Interviewer: The target is 50S ribosomal protein L17: MKRGNIPKFGRTMDRRSAMHKALATALIEHGRIKTTEAKGKALVKFMSKLTRQAKKETISSKRELAKILGDKAIKQLATIMPKLSLKGGCVRLIRLGQRKSDAASMVFVELIENSVK

The starting minibinder is: DEEELVISILRILLRIFREAAEQGNYEKASIAFRRFITVYRANGPSPETRKIADEFSEAISKAMDQ

Predicted starting complex, target first:
Amino acid sequence: MKRGNIPKFGRTMDRRSAMHKALATALIEHGRIKTTEAKGKALVKFMSKLTRQAKKETISSKRELAKILGDKAIKQLATIMPKLSLKGGCVRLIRLGQRKSDAASMVFVELIENSVK
Amino acid sequence: DEEELVISILRILLRIFREAAEQGNYEKASIAFRRFITVYRANGPSPETRKIADEFSEAISKAMDQ
């Protein structure tokens, strides 16, 4: 049915982008999030891109970050960047097994912080 | 006490987020999330509030499935 395939232009993409942004913000703001394994893997790749952009410290990279994150999240990211492990990846997945309610494979996505330096 | 008040506020915001997301009202859901972060950061994380933050992030993840 054509009405069941209502175009997901602009507005729908913005809403999904807003939730994706919220999940990344939550990871940045409190260091870990709980999600499904599939979303966790996507977030690992997303965070790798964010940290590479933050590391570049160019006007172009700052613009890209501003499109993705709010001001508070950008400031928090800048604060934690010196502490993050940037070799190989800045986040890890900790597998939690299946959630009993719907058998979804669950993970923590956690920022990898360098040990003391 | 103050921690019980913070916990109550965070749980209310999580409930608001869940209801708004289930209704497809992502504008209201985003507002609830931003308020959650503000309260959470202002009051210093504790074992109890971190647990609520974990629940909130799971709720965000679930909302993306809709």
């Amino acid at each position: 049915m054509k009405r069941g395939n209502i175009p997901k232009f602009g507005r729908t993409m913005d809403r999904r982008s807003a939730m994706h942004k919220a999940l990344a913000t939550a990871l940045i703001e409190h260091g870990r999030i709980k999600t499904t394994e599939a979303k966790g893997k996507a977030l690992v790749k997303f965070m790798s891109k964010l940290t590479r952009q933050a590391k570049k410290e160019t006007i172009s990279s700052k613009r890209e970050l501003a499109k993705i994150l709010g001001d508070k999240a950008i400031k928090q990211l800048a604060t934690i960047m010196p502490k993050l492990s940037l070799k190989g990846g800045c986040v890890r997945l900790i597998r939690l097994g299946q959630r009993k309610s719907d058998a979804a494979s669950m993970v923590f996505v956690e920022l990898i912080e360098n040990s003391v330096k | 006490d103050e921690e019980e008040l913070v916990i109550s506020i965070l749980r209310i915001l999580l409930r608001i987020f869940r209801e708004a997301a289930e209704q497809g009202n992502y504008e209201k859901a985003s507002i609830a999330f931003r308020r959650f972060i503000t309260v959470y950061r202002a009051n210093g994380p504790s074992p109890e509030t971190r647990k609520i933050a974990d629940e909130f992030s799971e709720a965000i993840s679930k909302a993306m499935d809709q």

Designer: All structures and binding effects here come from computation, not measurement.

Interviewer: How does the variant with Tyr26→Phe and Phe33→His stack up against the starting design?

Designer: Ahead in predicted binding, so it becomes the template, the design we build on. Phe33 lay against the target's Ala22, Thr25 and Ala26; His33 keeps Ala26 and hydrogen-bonds to target His30. Position 26, also in helix 2, lets go of target Arg15 and Met19. The new bond may help, but the two substitutions aren't separated.

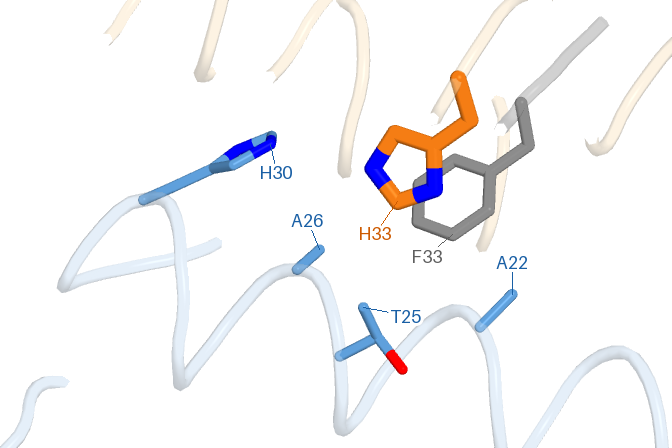
Phe33→His, old side chain gray and new orange, with target Ala22, Thr25, Ala26 and His30 in blue. Each close-up shows one of several predicted models, with close polar atoms joined by dashes; the text follows the consensus of the predictions, so the two can differ.

Interviewer: With Ser61→Asp, does the binder become less sticky?

Designer: Yes, far less, the prediction says. Ser61, in helix 3, hydrogen-bonds to target Thr35 and, through its backbone, to Lys39. With aspartate, no reliable binding arrangement emerges. Perhaps this template cannot accommodate a charge in place of the small hydroxyl.

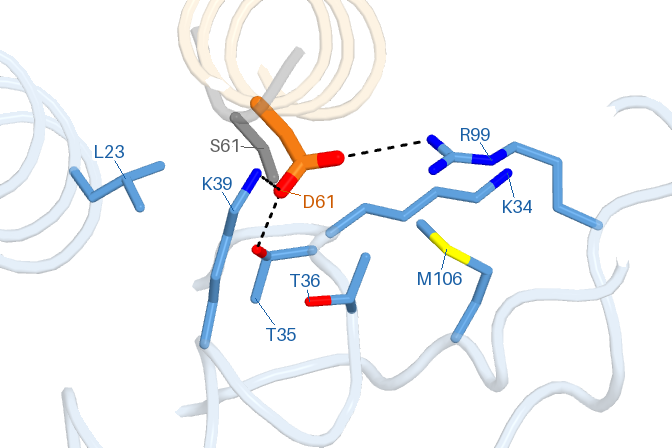
Ser61→Asp near target Thr35, Thr36, Lys39 and Arg99.

Interviewer: How does Asp54→Ile look for binding?

Designer: Promising: predicted binding improves, and the template takes it. This helix 3 position trades a salt bridge with target Arg32 for packing against Arg32 and Lys34, while keeping Phe108. Arginine and lysine have long hydrocarbon stems, which, beside an aromatic ring, probably suit a nonpolar partner.

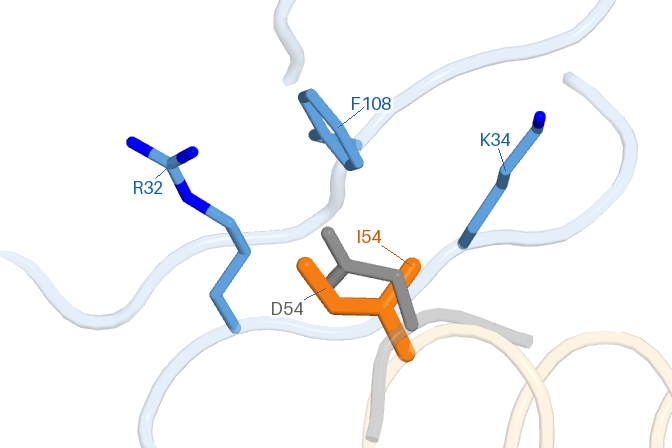
Asp54→Ile with target Arg32, Lys34 and Phe108.

Interviewer: Explain briefly how Phe26→Tyr, Ala53→Gly, Glu58→Lys and Gln66→Asn together change binding.

Designer: They erode predicted binding severely, leaving the binder's placement uncertain. Glu58 formed salt bridges with target Lys34 and Arg99, which would likely repel a lysine. Glycine may also loosen helix 3 where Ala53 met target His30. Positions 26 and 66 both touched target Arg15, so any of the four could contribute.

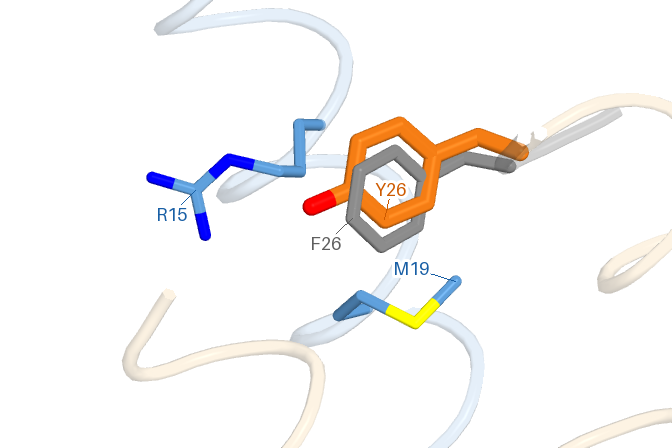
Phe26→Tyr, laid onto the earlier design's pose, with target Arg15 and Met19.

Interviewer: How does Arg41→Glu with Ser61→Leu compare with the template?

Designer: Far behind in the prediction, with no dependable complex. Arg41, in helix 2, paired with target Glu29, so glutamate would set like charges together. Leucine adds bulk and cannot replace serine's hydrogen bond to target Thr35. Either could be responsible.

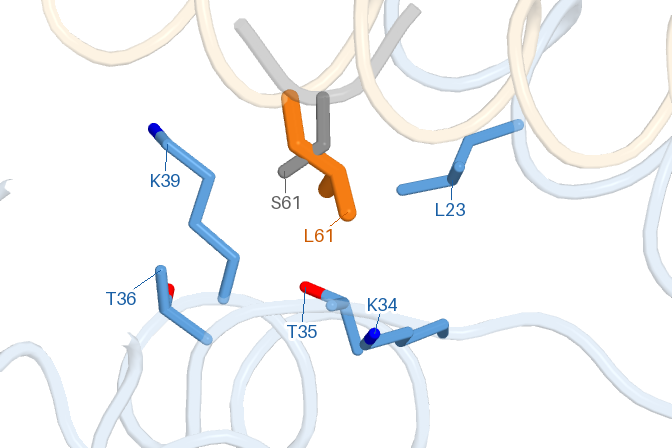
Ser61→Leu near target Leu23, Thr35 and Lys39.

Interviewer: Do Tyr40→Trp, Ile52→Val, Lys62→Glu and Met64→Ala make the binder less sticky?

Designer: No, it is predicted to become stickier, and all four carry forward. Lys62 had no lasting partner, whereas Glu62 forms a salt bridge with target Arg99. Trp40 rests on target His30 as tyrosine did, and position 52 stays off the interface. Ala64 keeps target Met19 but gives up Arg16, His20 and Lys39. The new charge pair is a plausible cause, though it isn't isolated.

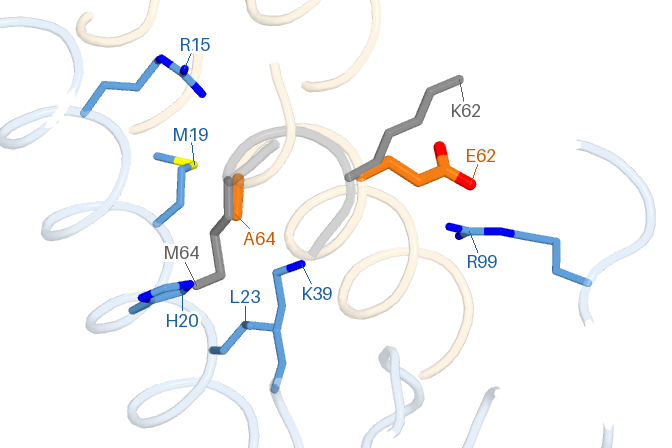
Met64→Ala and Lys62→Glu with target Met19, His20, Lys39 and Arg99.

Interviewer: How does Ser61→Asp look on this template?

Designer: Poor; modelled binding deteriorates, so serine stays. Aspartate keeps the bond to target Thr35, adds one to the backbone of Thr36, and forms salt bridges with Lys39 and Arg99. These contacts don't explain the loss, though stripping water from a charged group may cost more than they repay.

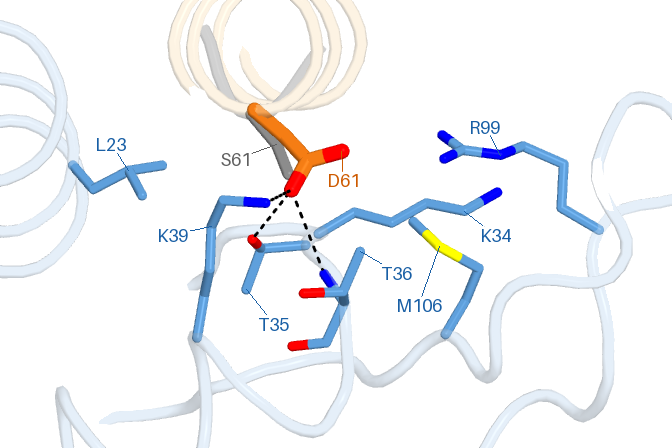
Ser61→Asp with target Thr35, Thr36, Lys39 and Arg99.

Interviewer: What do Ile54→Met and Ile60→Tyr do to binding?

Designer: They sharply erode it in the model, and the binder has no clear placement. Ile60, in helix 3, sat against target Met19, Ala22 and Leu23, a nonpolar patch where tyrosine may be too large. Flexible methionine might also fit less snugly than Ile54 against the target's strands.

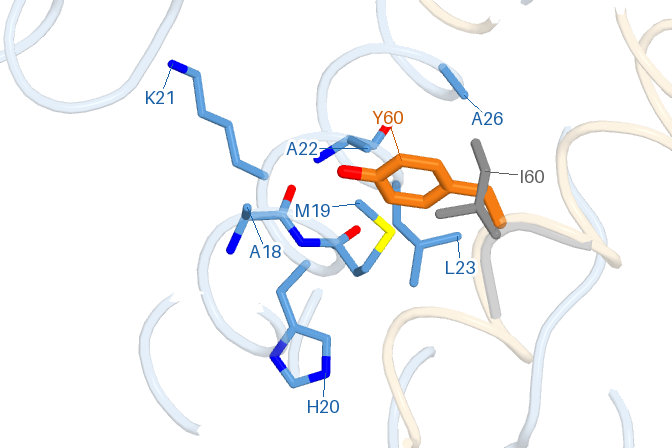
Ile60→Tyr, laid onto the earlier design's pose, with target Met19, Ala22 and Leu23.

Interviewer: Where does the variant with Ser57→Thr and Glu58→Asp stand against the template?

Designer: Far behind on computed binding, without a trustworthy structure. Both original residues hydrogen-bonded to the backbone of target Lys34, and Glu58 also paired with its charge. So close to a strand, threonine's extra methyl may crowd, while the shorter aspartate may not reach.

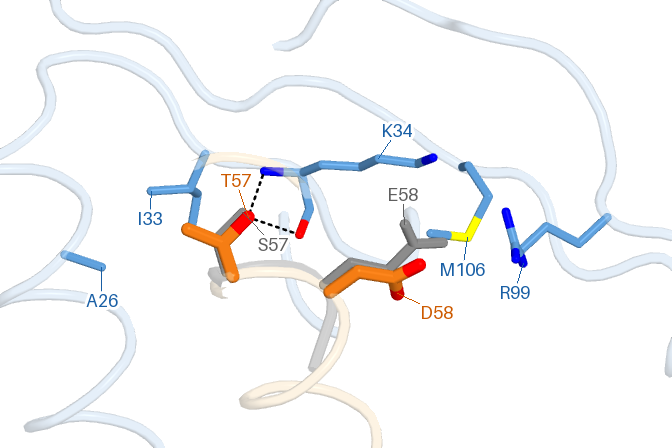
Ser57→Thr and Glu58→Asp near target Ile33, Lys34 and Arg99.

Interviewer: Is the binder less sticky with Ile60→Thr and Ala64→Val?

Designer: Yes, much less by prediction, and how it would sit is unresolved. Threonine offers less nonpolar surface to target Met19, Ala22 and Leu23. Valine adds a branch where Ala64 met target Met19, and both newcomers favor helices less. Either packing or helix stability could be suffering.

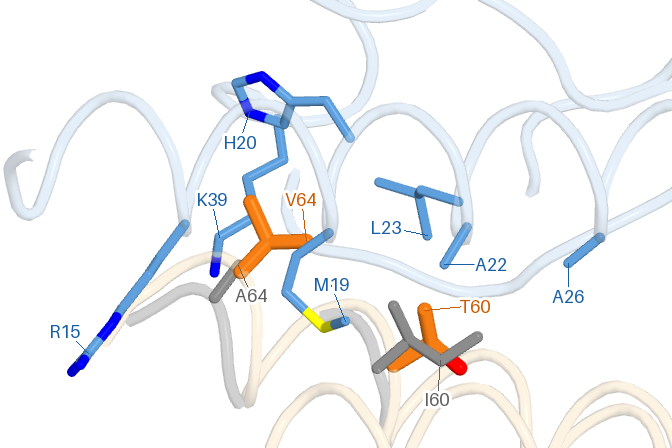
Ala64→Val and Ile60→Thr with target Met19, Ala22 and Leu23.

Interviewer: How does His33→Met look?

Designer: Very poor; expected binding falls steeply, with no convincing docked arrangement. In this template His33 lies against target Ala22. Since phenylalanine also supported an interface here, a flat ring may fit better than a flexible chain.

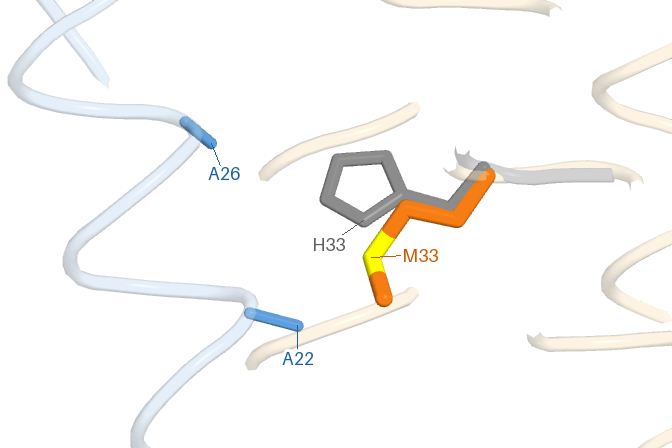
His33→Met, laid onto the earlier design's pose, with target Ala22 and Ala26.

Interviewer: How do Phe17→Tyr and Ala64→Glu change binding?

Designer: They greatly weaken predicted binding. Phe17, in helix 1, touched target Met19; tyrosine doesn't, and the binder's Ala63 loses that contact too. Glu64 keeps Met19 and gains a salt bridge with target Lys39. Poorer nonpolar cover around Met19 may outweigh that gain.

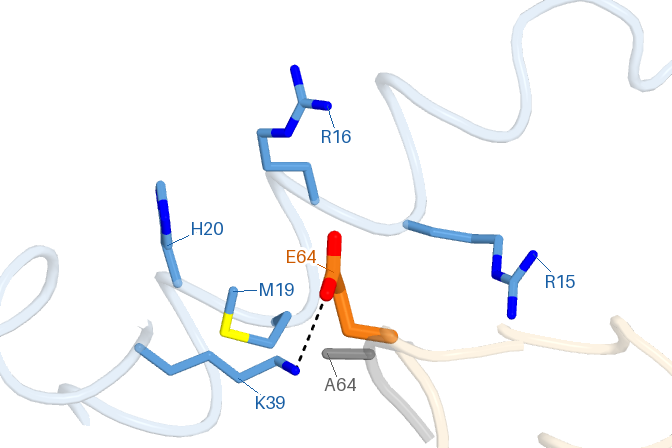
Ala64→Glu near target Met19, His20 and Lys39.

Interviewer: How does Thr38→Tyr with Glu58→Pro stack up?

Designer: Far behind the template, and the model cannot place it with confidence. Thr38, in helix 2, hydrogen-bonded to target Lys72, a geometry tyrosine is unlikely to match. Proline lacks both glutamate's charge and a backbone amide hydrogen, so it could disrupt helix 3 and its hold on target Lys34.

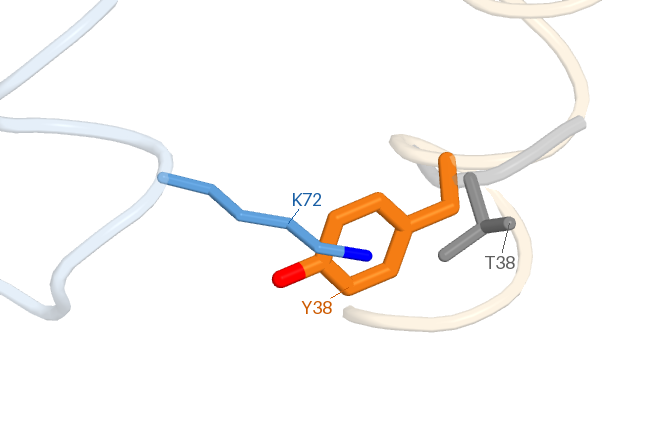
Thr38→Tyr, laid onto the earlier design's pose, with target Lys72.

Interviewer: Does Arg34→Lys make the binder less sticky?

Designer: No, about equally sticky in the prediction, and the template keeps arginine. Neither side chain at this helix 2 position holds a lasting contact with the target, and the charge is unchanged.

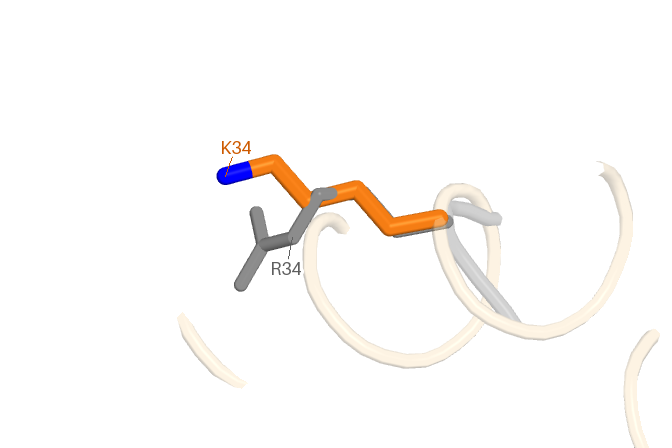
Arg34→Lys, with no target residue close enough to draw.

Interviewer: What is the outlook for Phe36→Val?

Designer: Poor; computed binding declines. Phe36 reaches from helix 2 to target His30, and valine loses that contact, probably because it is too short to stand in for the ring.

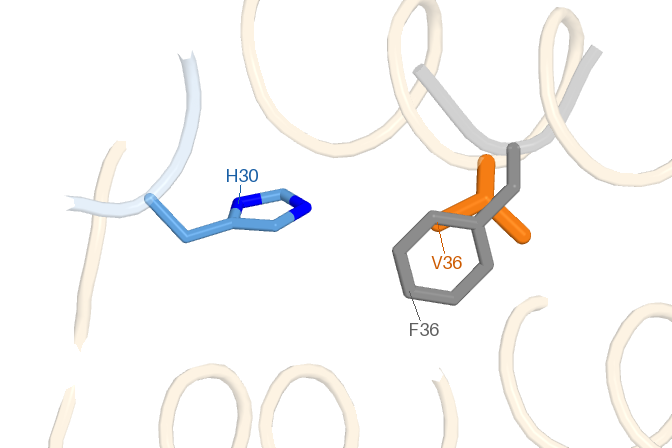
Phe36→Val with target His30.

Interviewer: Explain how Ser30→Leu and Arg50→Met affect binding.

Designer: They boost predicted binding, and both join the template. The binder's Ser30 only grazed target Met19, and Arg50 only grazed target His30. Now Leu30, in helix 2, and Met50, in helix 3, settle against those respective partners. Both plausibly extend the nonpolar interface, though their shares are unknown.

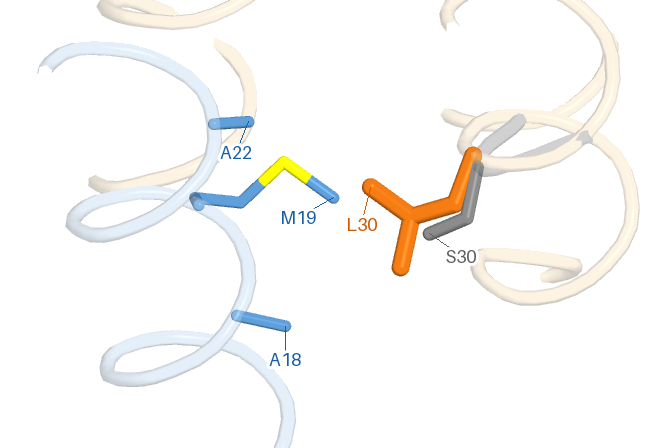
Ser30→Leu with target Ala18, Met19 and Ala22.

Interviewer: How does a variant with Phe17→Tyr, Leu30→Glu, Asp65→Ile and Gln66→Ile compare?

Designer: Far behind the template in modelled binding. Glu30 loses leucine's contact with target Met19, and Tyr17 doesn't hold it either. Ile65 touches target Lys39 without the former salt bridge, and Ile66, at the tail, loses a backbone hydrogen bond to target Arg15. The whole binder shifts, making blame hard to assign.

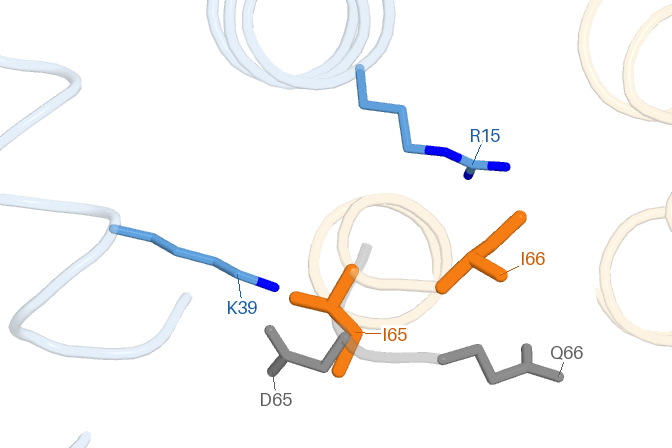
Asp65→Ile and Gln66→Ile with target Arg15 and Lys39.

Interviewer: With Glu22→Arg and Ser61→Asp, does the binder become less sticky?

Designer: No, predicted stickiness is about equal, and the template stays. Position 22, in helix 1, has no steady partner either way. Asp61 keeps serine's bond to target Thr35 and again pairs with Lys39 and Arg99, while Glu58 loses its backbone bond to target Lys34. Aspartate's cost seems to depend on the surrounding sequence, but no variant carrying it comes out ahead.

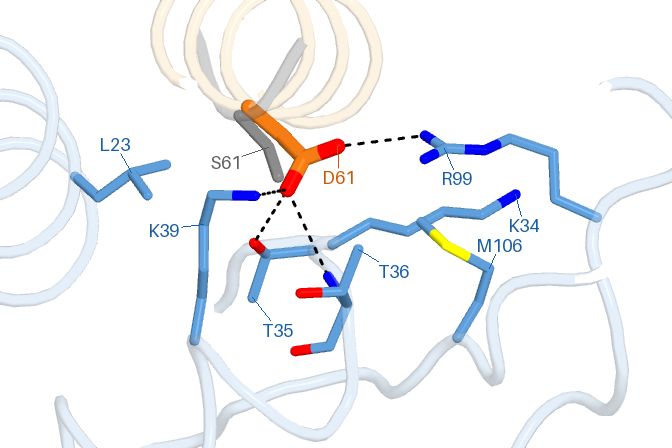
Ser61→Asp beside target Lys34, Thr35, Lys39 and Arg99.

Interviewer: Which design is best overall?

Designer: The template combining Tyr26→Phe, Ser30→Leu, Phe33→His, Tyr40→Trp, Arg50→Met, Ile52→Val, Asp54→Ile, Lys62→Glu and Met64→Ala, predicted to bind far better than the start: DEEELVISILRILLRIFREAAEQGNFEKALIAHRRFITVWRANGPSPETMKVAIEFSEAISEAADQ

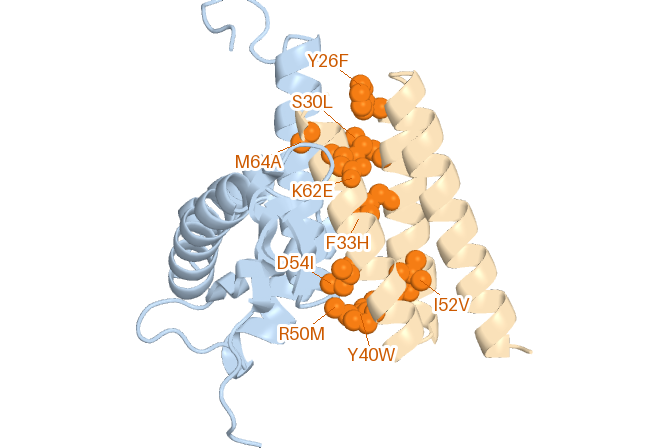
The final complex, target pale blue and binder pale orange, with side chains that differ from the start as orange spheres.

Interviewer: What does this target want from a binder?

Designer: The predictions favor nonpolar cover in three places. The binder's Phe26, Leu30, Ile60 and Ala64, with the ring of His33, cover the target helix bearing Met19, Ala22 and Leu23. Phe36, Trp40, Met50 and Ala53 surround target His30. Ile54 lies on the target's strands at Arg32, Lys34 and Phe108.

They also favor small serines at 57 and 61, bonding to target Lys34 and Thr35, and Thr38 bonding to target Lys72. Complementary charges complete the interface: binder Arg41, Glu58, Glu62 and Asp65 meet target Glu29, Lys34, Arg99 and Lys39, respectively.

They disfavor losing the rings at 33 and 36. Judging from combined substitutions, they also disfavor reversed charges at 41 or 58, bulk at 57 or 61, proline at 58, and more polar replacements around target Met19. An extra salt bridge is no guarantee of better predicted binding.